Side-chain swaps in an antibody Fv modelled against a J domain-containing protein

Target, a J domain-containing protein from Pseudomonadota: MRDPYEVLGVTPTAADEAIKTAYRKAARLYHPDKNPDPSAAARFRDIQAAYELLADPARRRDYDLLRQRNLIDDPLAEATSLWASYIEKVIS

Starting Fv: VH: QVQLQQSGSEMARPGASVKLPCKASGDSFSAYSYHWVKQRHGHGPEWIGNIEIALEDINYAEKFKNKVTLTVDRSSRTVYMHLSRLTSEDSAVYYCTRYSYLDGMAYWGQGTSLTVSS VL: DILMTQTPLSLPVSLGDQASISCRSSQNLLDSNGNNLLEWYLQRPGQSPKLLIYKASNRFSGVPDRFSGSGSGTDFTLKISRVEAEDLGIYYCFQSLESPYTFGGGTKLEIK

Folding the sequences together gives this model.
């Protein structure tokens, strides 16, 4: 899974309102009622999942802590794998 | 901890309308989607529809599209399901549940038992 | 609409037995992120459904490790390694890939 900040196109320090604004913009572009492209439905689910993670303060806090630790240890390699392992490990 | 509070039972006459509340407690109301499920006695559950709070994005199963209307009161963190033109076929338990793509429908209300009788 | 077919409809067991429940979907449930959007719920008499498994194989928090989910695409299985009395009830699979979301017909786990 991609980094939720990248999915929404915001910085990791973005305020809650910036995250919400980015979510609304992205969601309107890919909403399956208005965008019949089969890839839009998949993109819409990605956008919803990213918002869900970042809009829940406890989930965002846990993600940010894990992200900061992995960036310190091995930033390039860990950034690539961070999202995938976070979904498998922390949330489940 | 997330809790979804529903009314215990509701009685109505055929032809009437009813408004079933689902009050969410806990943080993060606007991050999630809330789903409604119908279950008639002795039958399996049936998905009615959902409302995603941040966008107020509403979807209905075709069977319920002309029967059900979902609304939200953000200030009270309450989702409402409106049922119209009631018949005996609408007698059932109605559950609300919070959906998350990350971990499914983990939080369910206790259900509202609706009885429609003459 | 995605049809969800469960087998068996009734599964009589003795306590301590292994149980296996099948769910088949009319369409592939794998999303673009590699997740199978298939969930398992247990409903005990008089109670709301309870989430057991999400994304085909992940146990929800607090669910005993005797429950395991497997499968991919259209063919999914829930296994209970040693059935306990609290496991009795009706099991439902559920797809969350595509609206309208749909449940399976249910499998009743009951004592022989």
């Amino acid at each position: 899974m991609r980094d939720p900040y990248e999915v929404l196109g915001v910085t990791p320090t973005a305020a809650d309102e910036a995250i919400k604004t980015a979510y609304r913009k992205a969601a309107r572009l890919y909403h399956p009622d208005k965008n019949p492209d089969p890839s839009a439905a998949a993109r819409f689910r990605d956008i919803q999942a990213a918002y869900e993670l970042l809009a829940d303060p406890a989930r965002r806090r846990d993600y940010d802590l894990l992200r900061q630790r992995n960036l310190i240890d091995d930033p390039l390699a860990e950034a690539t794998s961070l999202w995938a392992s976070y979904i498998e490990k922390v949330i489940s | 901890q997330v809790q979804l509070q529903q009314s215990g039972s509701e009685m109505a006459r055929p032809g009437a309308s009813v408004k079933l509340p689902c009050k969410a407690s806990g943080d993060s109301f606007s991050a999630y989607s809330y789903h409604w499920v119908k279950q008639r006695h002795g039958h399996g559950p049936e998905w009615i529809g959902n409302i995603e709070i941040a966008l107020e994005d509403i979807n209905y199963a075709e069977k319920f599209k002309n029967k059900v209307t979902l609304t939200v009161d953000r200030s009270s963190r309450t989702v409402y399901m409106h049922l119209s033109r009631l018949t005996s076929e609408d007698s059932a338990v109605y559950y609300c549940t919070r959906y998350s793509y990350l971990d499914g429908m983990a939080y369910w209300g206790q259900g509202t038992s609706l009885t429609v009788s003459s | 609409d995605i049809l969800m077919t469960q087998t068996p409809l009734s599964l009589p067991v003795s306590l301590g037995d292994q149980a296996s429940i099948s769910c088949r979907s009319s369409q592939n449930l794998l999303d673009s992120n590699g997740n199978n959007l298939l969930e398992w719920y247990l409903q005990r008499p008089g109670q709301s459904p309870k989430l057991l498994i999400y994304k085909a194989s992940n146990r929800f928090s607090g669910v005993p490790d005797r429950f395991s989910g497997s499968g991919s695409g259209t063919d999914f299985t829930l296994k209970i390694s040693r059935v306990e009395a609290e496991d009795l009830g009706i099991y439902y699979c559920f797809q969350s890939l595509e609206s309208p979301y749909t449940f399976g017909g249910g499998t009743k786990l009951e004592i022989k």

The site was mostly helical, comprising target residues Y23 to R28, A42 to A55 and R59, with M1, H31, D33 and D56 in loops. Target residues carry no prefix; H: and L: mark the antibody's heavy and light chains, each numbered sequentially. Initially, CDR-H2 lay against Y23, R24 and H31, CDR-H1 and CDR-H3 gathered around E52 and R59, and the light chain reached M1, R45 and D46. All structures and changes in binding were computed, and none was checked by experiment. Each variant was compared with its parent, the best design up to that point.

1. H:D57Y/L:L37Y/L:Y101I was predicted to be beneficial. H:Y57 still packed against H31 but gave up the aspartate's hydrogen bond, and H:E52 now bonded to H31 instead. L:Y37 lay against R45, which the leucine had only grazed, plausibly because a ring offers arginine a broader surface. L:I101, like its predecessor, made no lasting contact. The pose also shifted, moving CDR-H1 off D56, so no single swap could be credited. This variant became the parent.

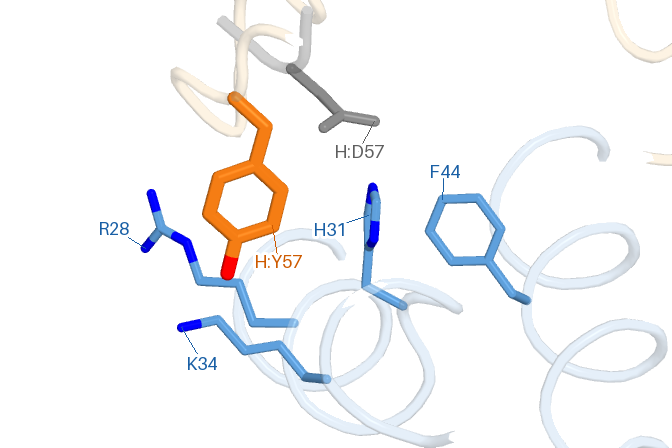
H:D57Y near target R28, H31, K34 and F44, with the old side chain in gray, the new in orange and target residues in blue. In every panel, a dashed line is a polar contact in that particular model; the description keeps to bonds found in a majority of the models.

2. H:E56D/H:D103R gave a large predicted loss. In the parent, H:E56 brushed R24 and H:D103 formed a salt bridge with R59. The variant could not be placed reliably, leaving no new contacts to inspect. Repulsion between the introduced arginine and R59 was a plausible cause.

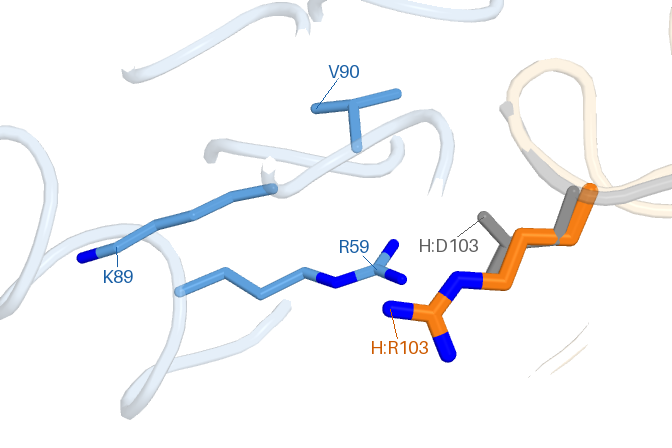
H:D103R laid onto the parent's pose, with target R59, K89 and V90.

3. H:E56D/H:D103R/L:S96T was strongly disfavored by the calculation. It repeated the previous pair, including the charge reversal opposite R59, and added a swap at L:S96, which had no stable target contact. The extra methyl group did not restore a well-defined complex.

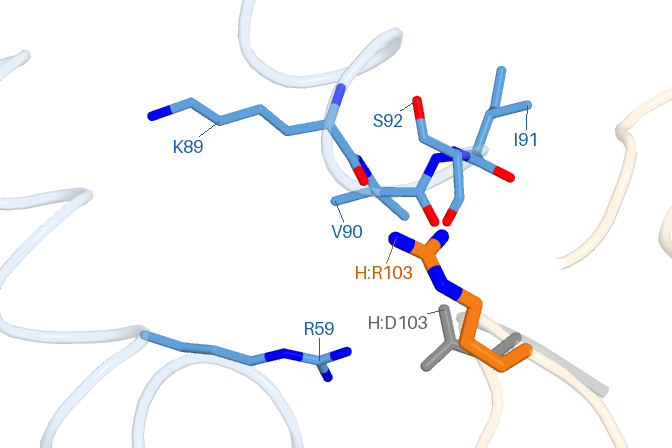
H:D103R laid onto the parent's pose, with target R59 and K89 to S92.

4. H:Y32F/H:L55G/H:D103Q/L:D31S was predicted to be deleterious. H:L55 had nestled against Y23, R24, A27 and F44, with a backbone hydrogen bond to R28; glycine kept none of this. Two salt bridges also disappeared, from H:D103 to R59 and from L:D31 to R45, while H:F32 still lay on E52. New contacts, including those of H:Q103 and H:L102 with I91, apparently did not make up for the lost packing and charge pairs.

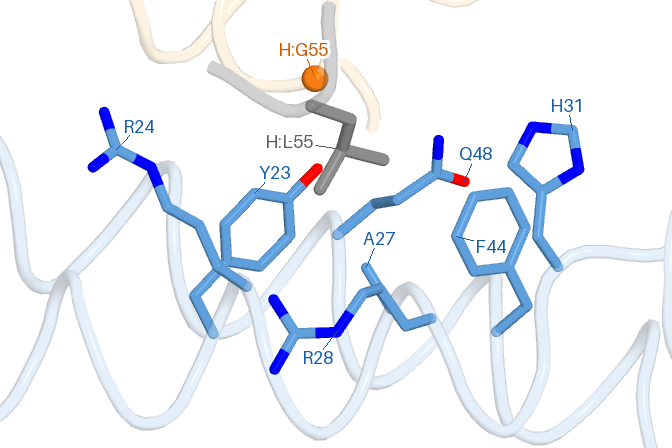
H:L55G with target Y23, R24, A27, R28, H31, F44 and Q48.

5. H:S28T/H:L55E/L:Y54F/L:L97Y was neutral in the calculation, and the parent was kept. H:E55 exchanged most of the leucine's packing for salt bridges with R24 and R28, suggesting that this basic edge of the site could accommodate an acid. H:T28 rested against A55 instead of bonding to its backbone, L:Y97 added packing on R45, and L:F54 remained out of contact. Gains and losses may have cancelled.

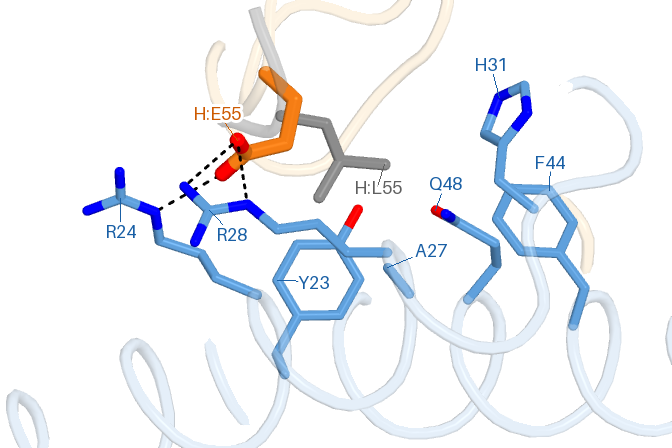
H:L55E with target Y23, R24, A27, R28, H31, F44 and Q48.

6. H:S28D/H:Y101F/L:Y37F/L:N58S produced a large predicted loss. H:D28 lost the serine's hydrogen bond to the A55 backbone and brought a negative charge close to D56. H:F101 kept most of the tyrosine's contacts, trading packing on E52 for F44. L:F37 stayed on R45, and position L:58 made no contact in either form. Repulsion from D56 may have contributed, but these modest changes did not fully explain the size of the loss.

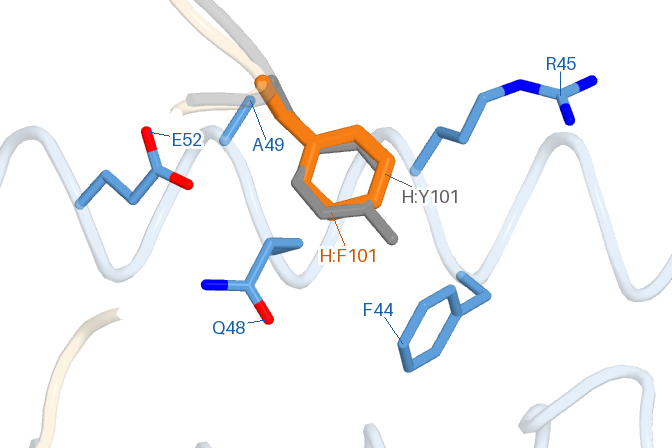
H:Y101F with target F44, R45, Q48, A49 and E52.

7. H:Y34F/H:D103R was predicted to be strongly deleterious, and no dependable pose emerged. H:Y34 had made no lasting target contact, whereas H:D103 had paired with R59. H:D103R was the one swap shared with variants 2 and 3, strengthening the inference that arginine was poorly suited to a position beside R59.

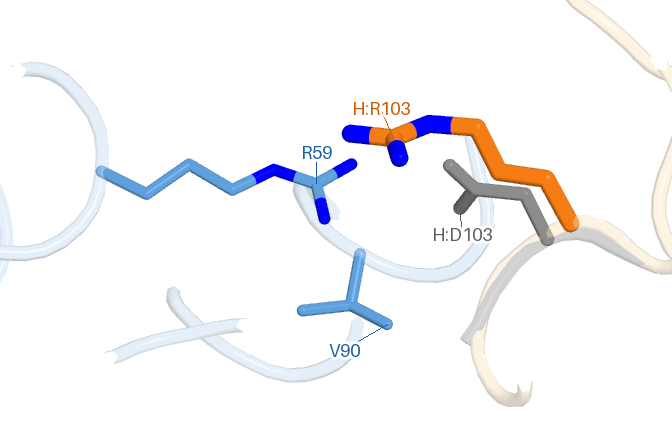
H:D103R laid onto the parent's pose, with target R59 and V90.

8. H:A106L/L:S96T yielded a predicted gain and became the parent. Neither position held a steady target contact before or after. Elsewhere, H:L102 gained packing on R59 and a backbone hydrogen bond to E52, and H:A31 came against E52, while L:N33 lost its bond to the A42 backbone. The effect was presumably indirect, perhaps through larger side chains adjusting how the CDR3 loops sat.

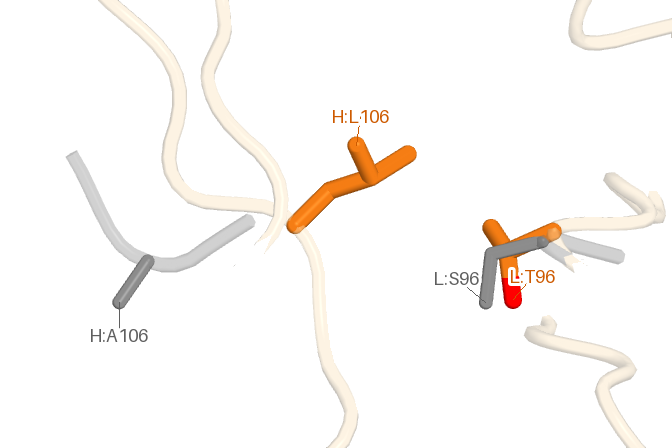
L:S96T and H:A106L, with no target residue close enough to be drawn.

9. H:L55I/H:Y101D/H:L102K was heavily disfavored by the calculation, which found no reliable binding mode. All three parent residues packed extensively: H:L55 around Y23 and A27, H:Y101 along R45, Q48 and A49, and H:L102 against A49, E52, L53 and R59. Placing two charges on that closely packed helix face was probably costly, although the altered branching at H:55 could also have mattered.

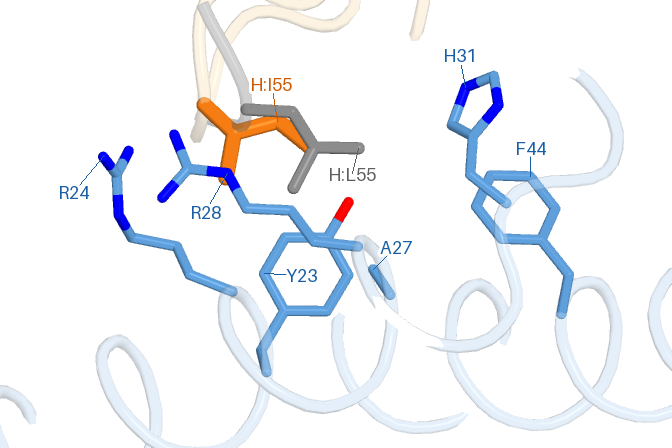
H:L55I laid onto the parent's pose, with target Y23, R24, A27, R28, H31 and F44.

10. H:E56L/H:N59A/H:S100Y/L:Y37A led to a large predicted loss and an uncertain pose. H:E56 and H:N59 had only skimmed R24 and D33, respectively. The other swaps removed firmer interactions, the H:S100 hydrogen bond to E52 and the L:Y37 ring on R45. A tyrosine may also have been too bulky for the serine's place.

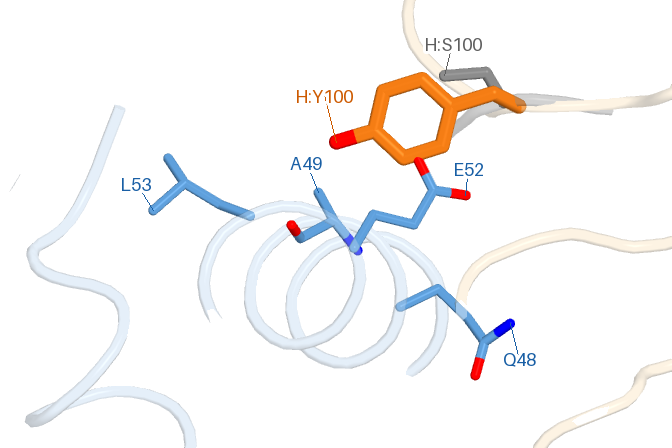
H:S100Y laid onto the parent's pose, with target Q48, A49, E52 and L53.

11. H:S33T/H:E56D/H:M105I/L:L97A was favored by the calculation and replaced the parent. H:D56 formed a salt bridge with R24, which the longer glutamate had scarcely reached, and neighboring H:Y57 gained packing and a hydrogen bond with D33. H:T33 and H:I105 stayed off the target, and L:A97 grazed R45 as the leucine had. The firmer CDR-H2 contacts were the likeliest explanation, though no swap was isolated. The result also pointed away from H:E56D as the cause of the losses in variants 2 and 3.

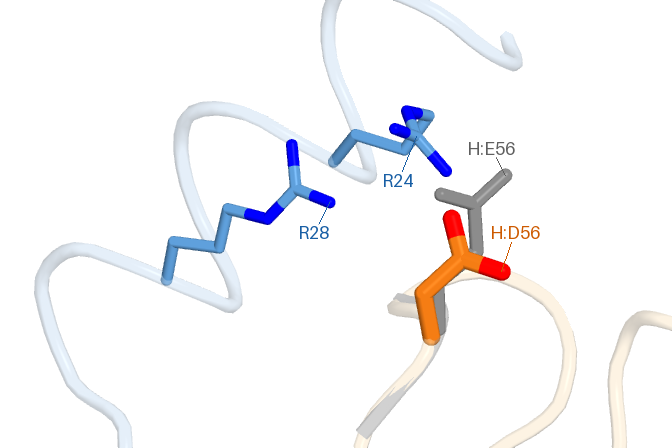
H:E56D with target R24 and R28.

12. H:D27R/H:Y99I/H:S100D/H:D103M gave a predicted loss. H:R27 turned a like-charge approach to D56 into a salt bridge. H:M103 packed against T80, W83, A84 and I87, whereas the aspartate no longer held a steady contact in this parent. However, H:I99 lost the tyrosine's packing and hydrogen bond with R45, and L:T96 lost a backbone bond to the same arginine. H:D100 paired with R59 but set a negative charge beside E52, the serine's former partner. The disruption at R45 and E52 seemed to outweigh the additions.

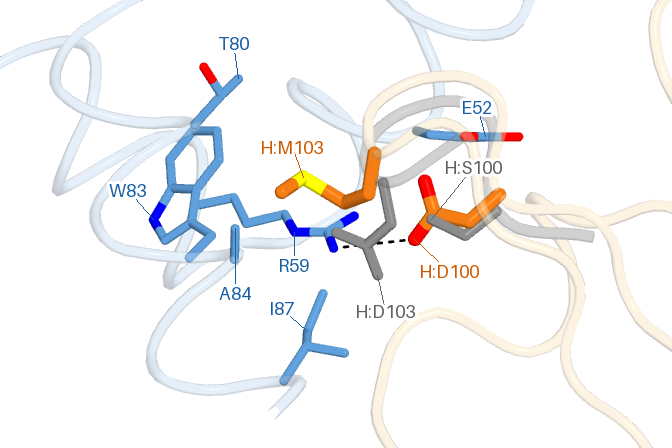
H:D103M and H:S100D, with the parent laid onto the new pose, beside target E52, R59, T80, W83, A84 and I87.

13. For H:L55W/H:Y57H/H:S100Y, the predicted loss was large, and the complex could not be modelled with confidence. The swaps altered the leucine on Y23, R24 and A27, the tyrosine on H31 and D33, and the serine bonded to E52. Crowding by tryptophan or tyrosine was plausible, and H:S100Y had also been present in variant 10, which fared similarly.

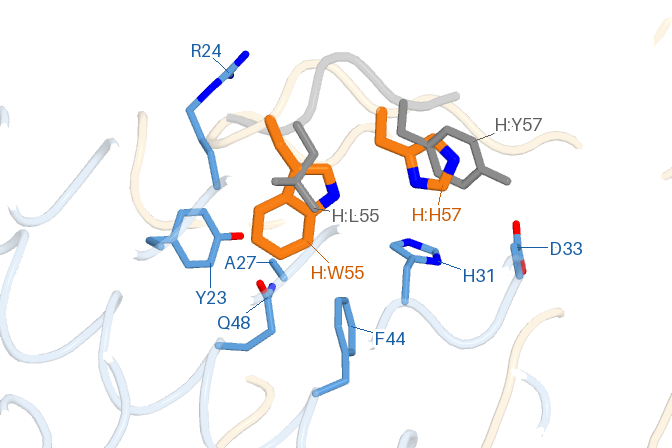
H:L55W and H:Y57H laid onto the parent's pose, with target Y23, R24, A27, H31, D33, F44 and Q48.

14. H:S28Y/H:L102Y was predicted to be neutral and was not carried forward. H:Y28 replaced hydrogen bonds to the A55 and D56 backbone with packing across A55, D56 and P57. H:Y102 retained M1, A49 and E52, including the backbone bond, but lost the leucine's contacts with L53 and R59. Both positions thus appeared to have room for a ring, with no net benefit.

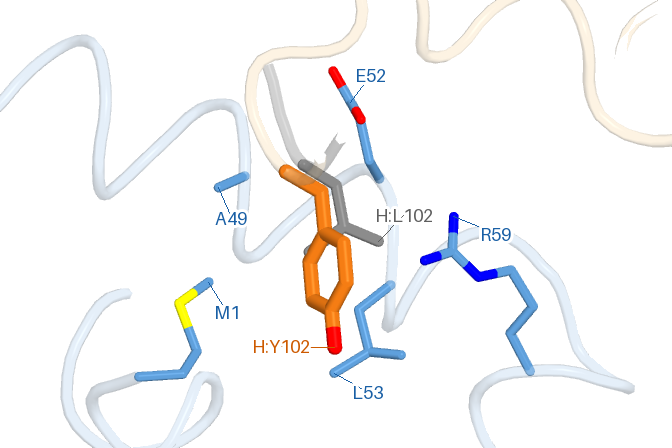
H:L102Y with target M1, A49, E52, L53 and R59.

15. H:Y99D/H:Y101L/H:D103S was predicted to be highly deleterious and gave no trustworthy pose. It removed both CDR-H3 rings that lay on R45, one of which also covered Q48 and A49; H:D103 had no stable contact to lose. An aspartate at H:99 might in principle have paired with R45, but the result suggested that charge could not replace the aromatic packing.

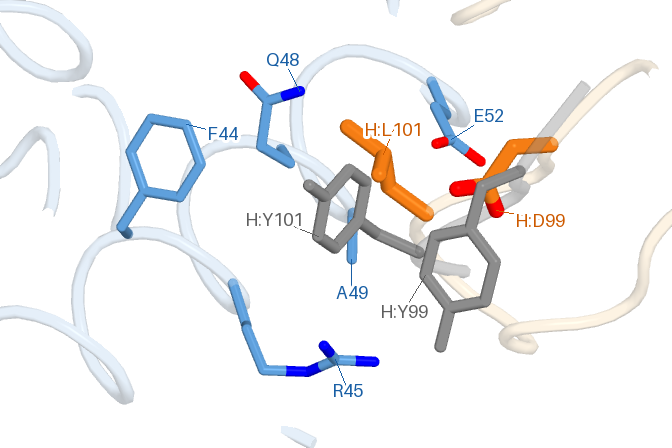
H:Y101L and H:Y99D laid onto the parent's pose, with target F44, R45, Q48, A49 and E52.

16. H:L55F/L:T96L was disfavored by the calculation. H:F55 still packed on Y23, R24 and A27, but lay against R28 instead of hydrogen bonding to it. The adjacent H:D56 salt bridge to R24 and the H:Y57 contacts with D33 vanished, and H:E52 came close to the like-charged D33, suggesting that the larger ring had displaced CDR-H2. L:L96 lost the backbone bond to R45, although L:A97 took it up.

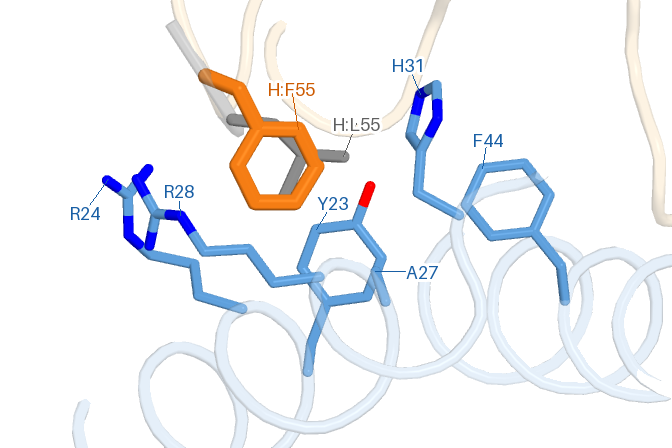
H:L55F with target Y23, R24, A27, R28, H31 and F44.

The best design overall was variant 11, which combined the swaps of variants 1, 8 and 11. It showed a large predicted gain over the start and a confidently modelled interface.

Final Fv: VH: QVQLQQSGSEMARPGASVKLPCKASGDSFSAYTYHWVKQRHGHGPEWIGNIEIALDYINYAEKFKNKVTLTVDRSSRTVYMHLSRLTSEDSAVYYCTRYSYLDGILYWGQGTSLTVSS VL: DILMTQTPLSLPVSLGDQASISCRSSQNLLDSNGNNYLEWYLQRPGQSPKLLIYKASNRFSGVPDRFSGSGSGTDFTLKISRVEAEDLGIYYCFQTAESPITFGGGTKLEIK

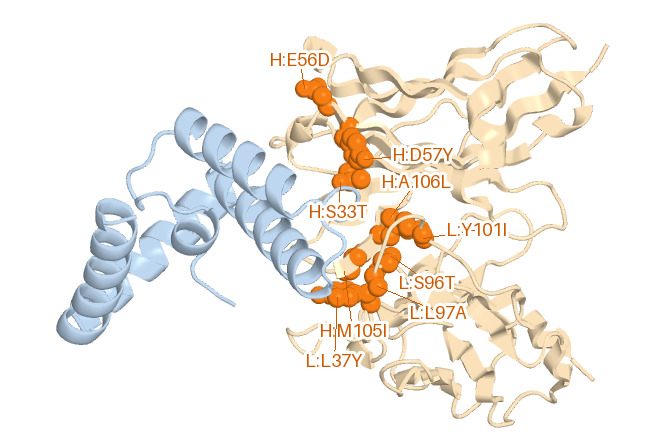
The final complex, with the target in pale blue, the Fv in pale orange and side chains that differ from the start as orange spheres.

Because swaps were always combined, the preferences at individual positions remained inferences. Along the helix bearing R45 and E52, the predictions favored tyrosines at H:99, H:101 and L:37 packed around R45, a small hydrogen-bonding serine at H:100 facing E52, and an uncharged packing residue at H:102, leucine or possibly tyrosine. On the patch from Y23 to D33, they favored leucine at H:55, a short acid at H:56 paired with R24, and tyrosine at H:57 across H31 and D33. Glutamate at H:55 appeared tolerable, and larger residues at H:106 and L:96 (leucine and threonine) together helped, apparently indirectly.

The predictions argued most consistently against arginine at H:103 near R59, tyrosine at H:100, and removal of the rings around R45. They also disfavored variants with acids at H:28 or H:100, beside the target's D56 and E52, with charges at H:101 and H:102, or with glycine, isoleucine or a large aromatic at H:55.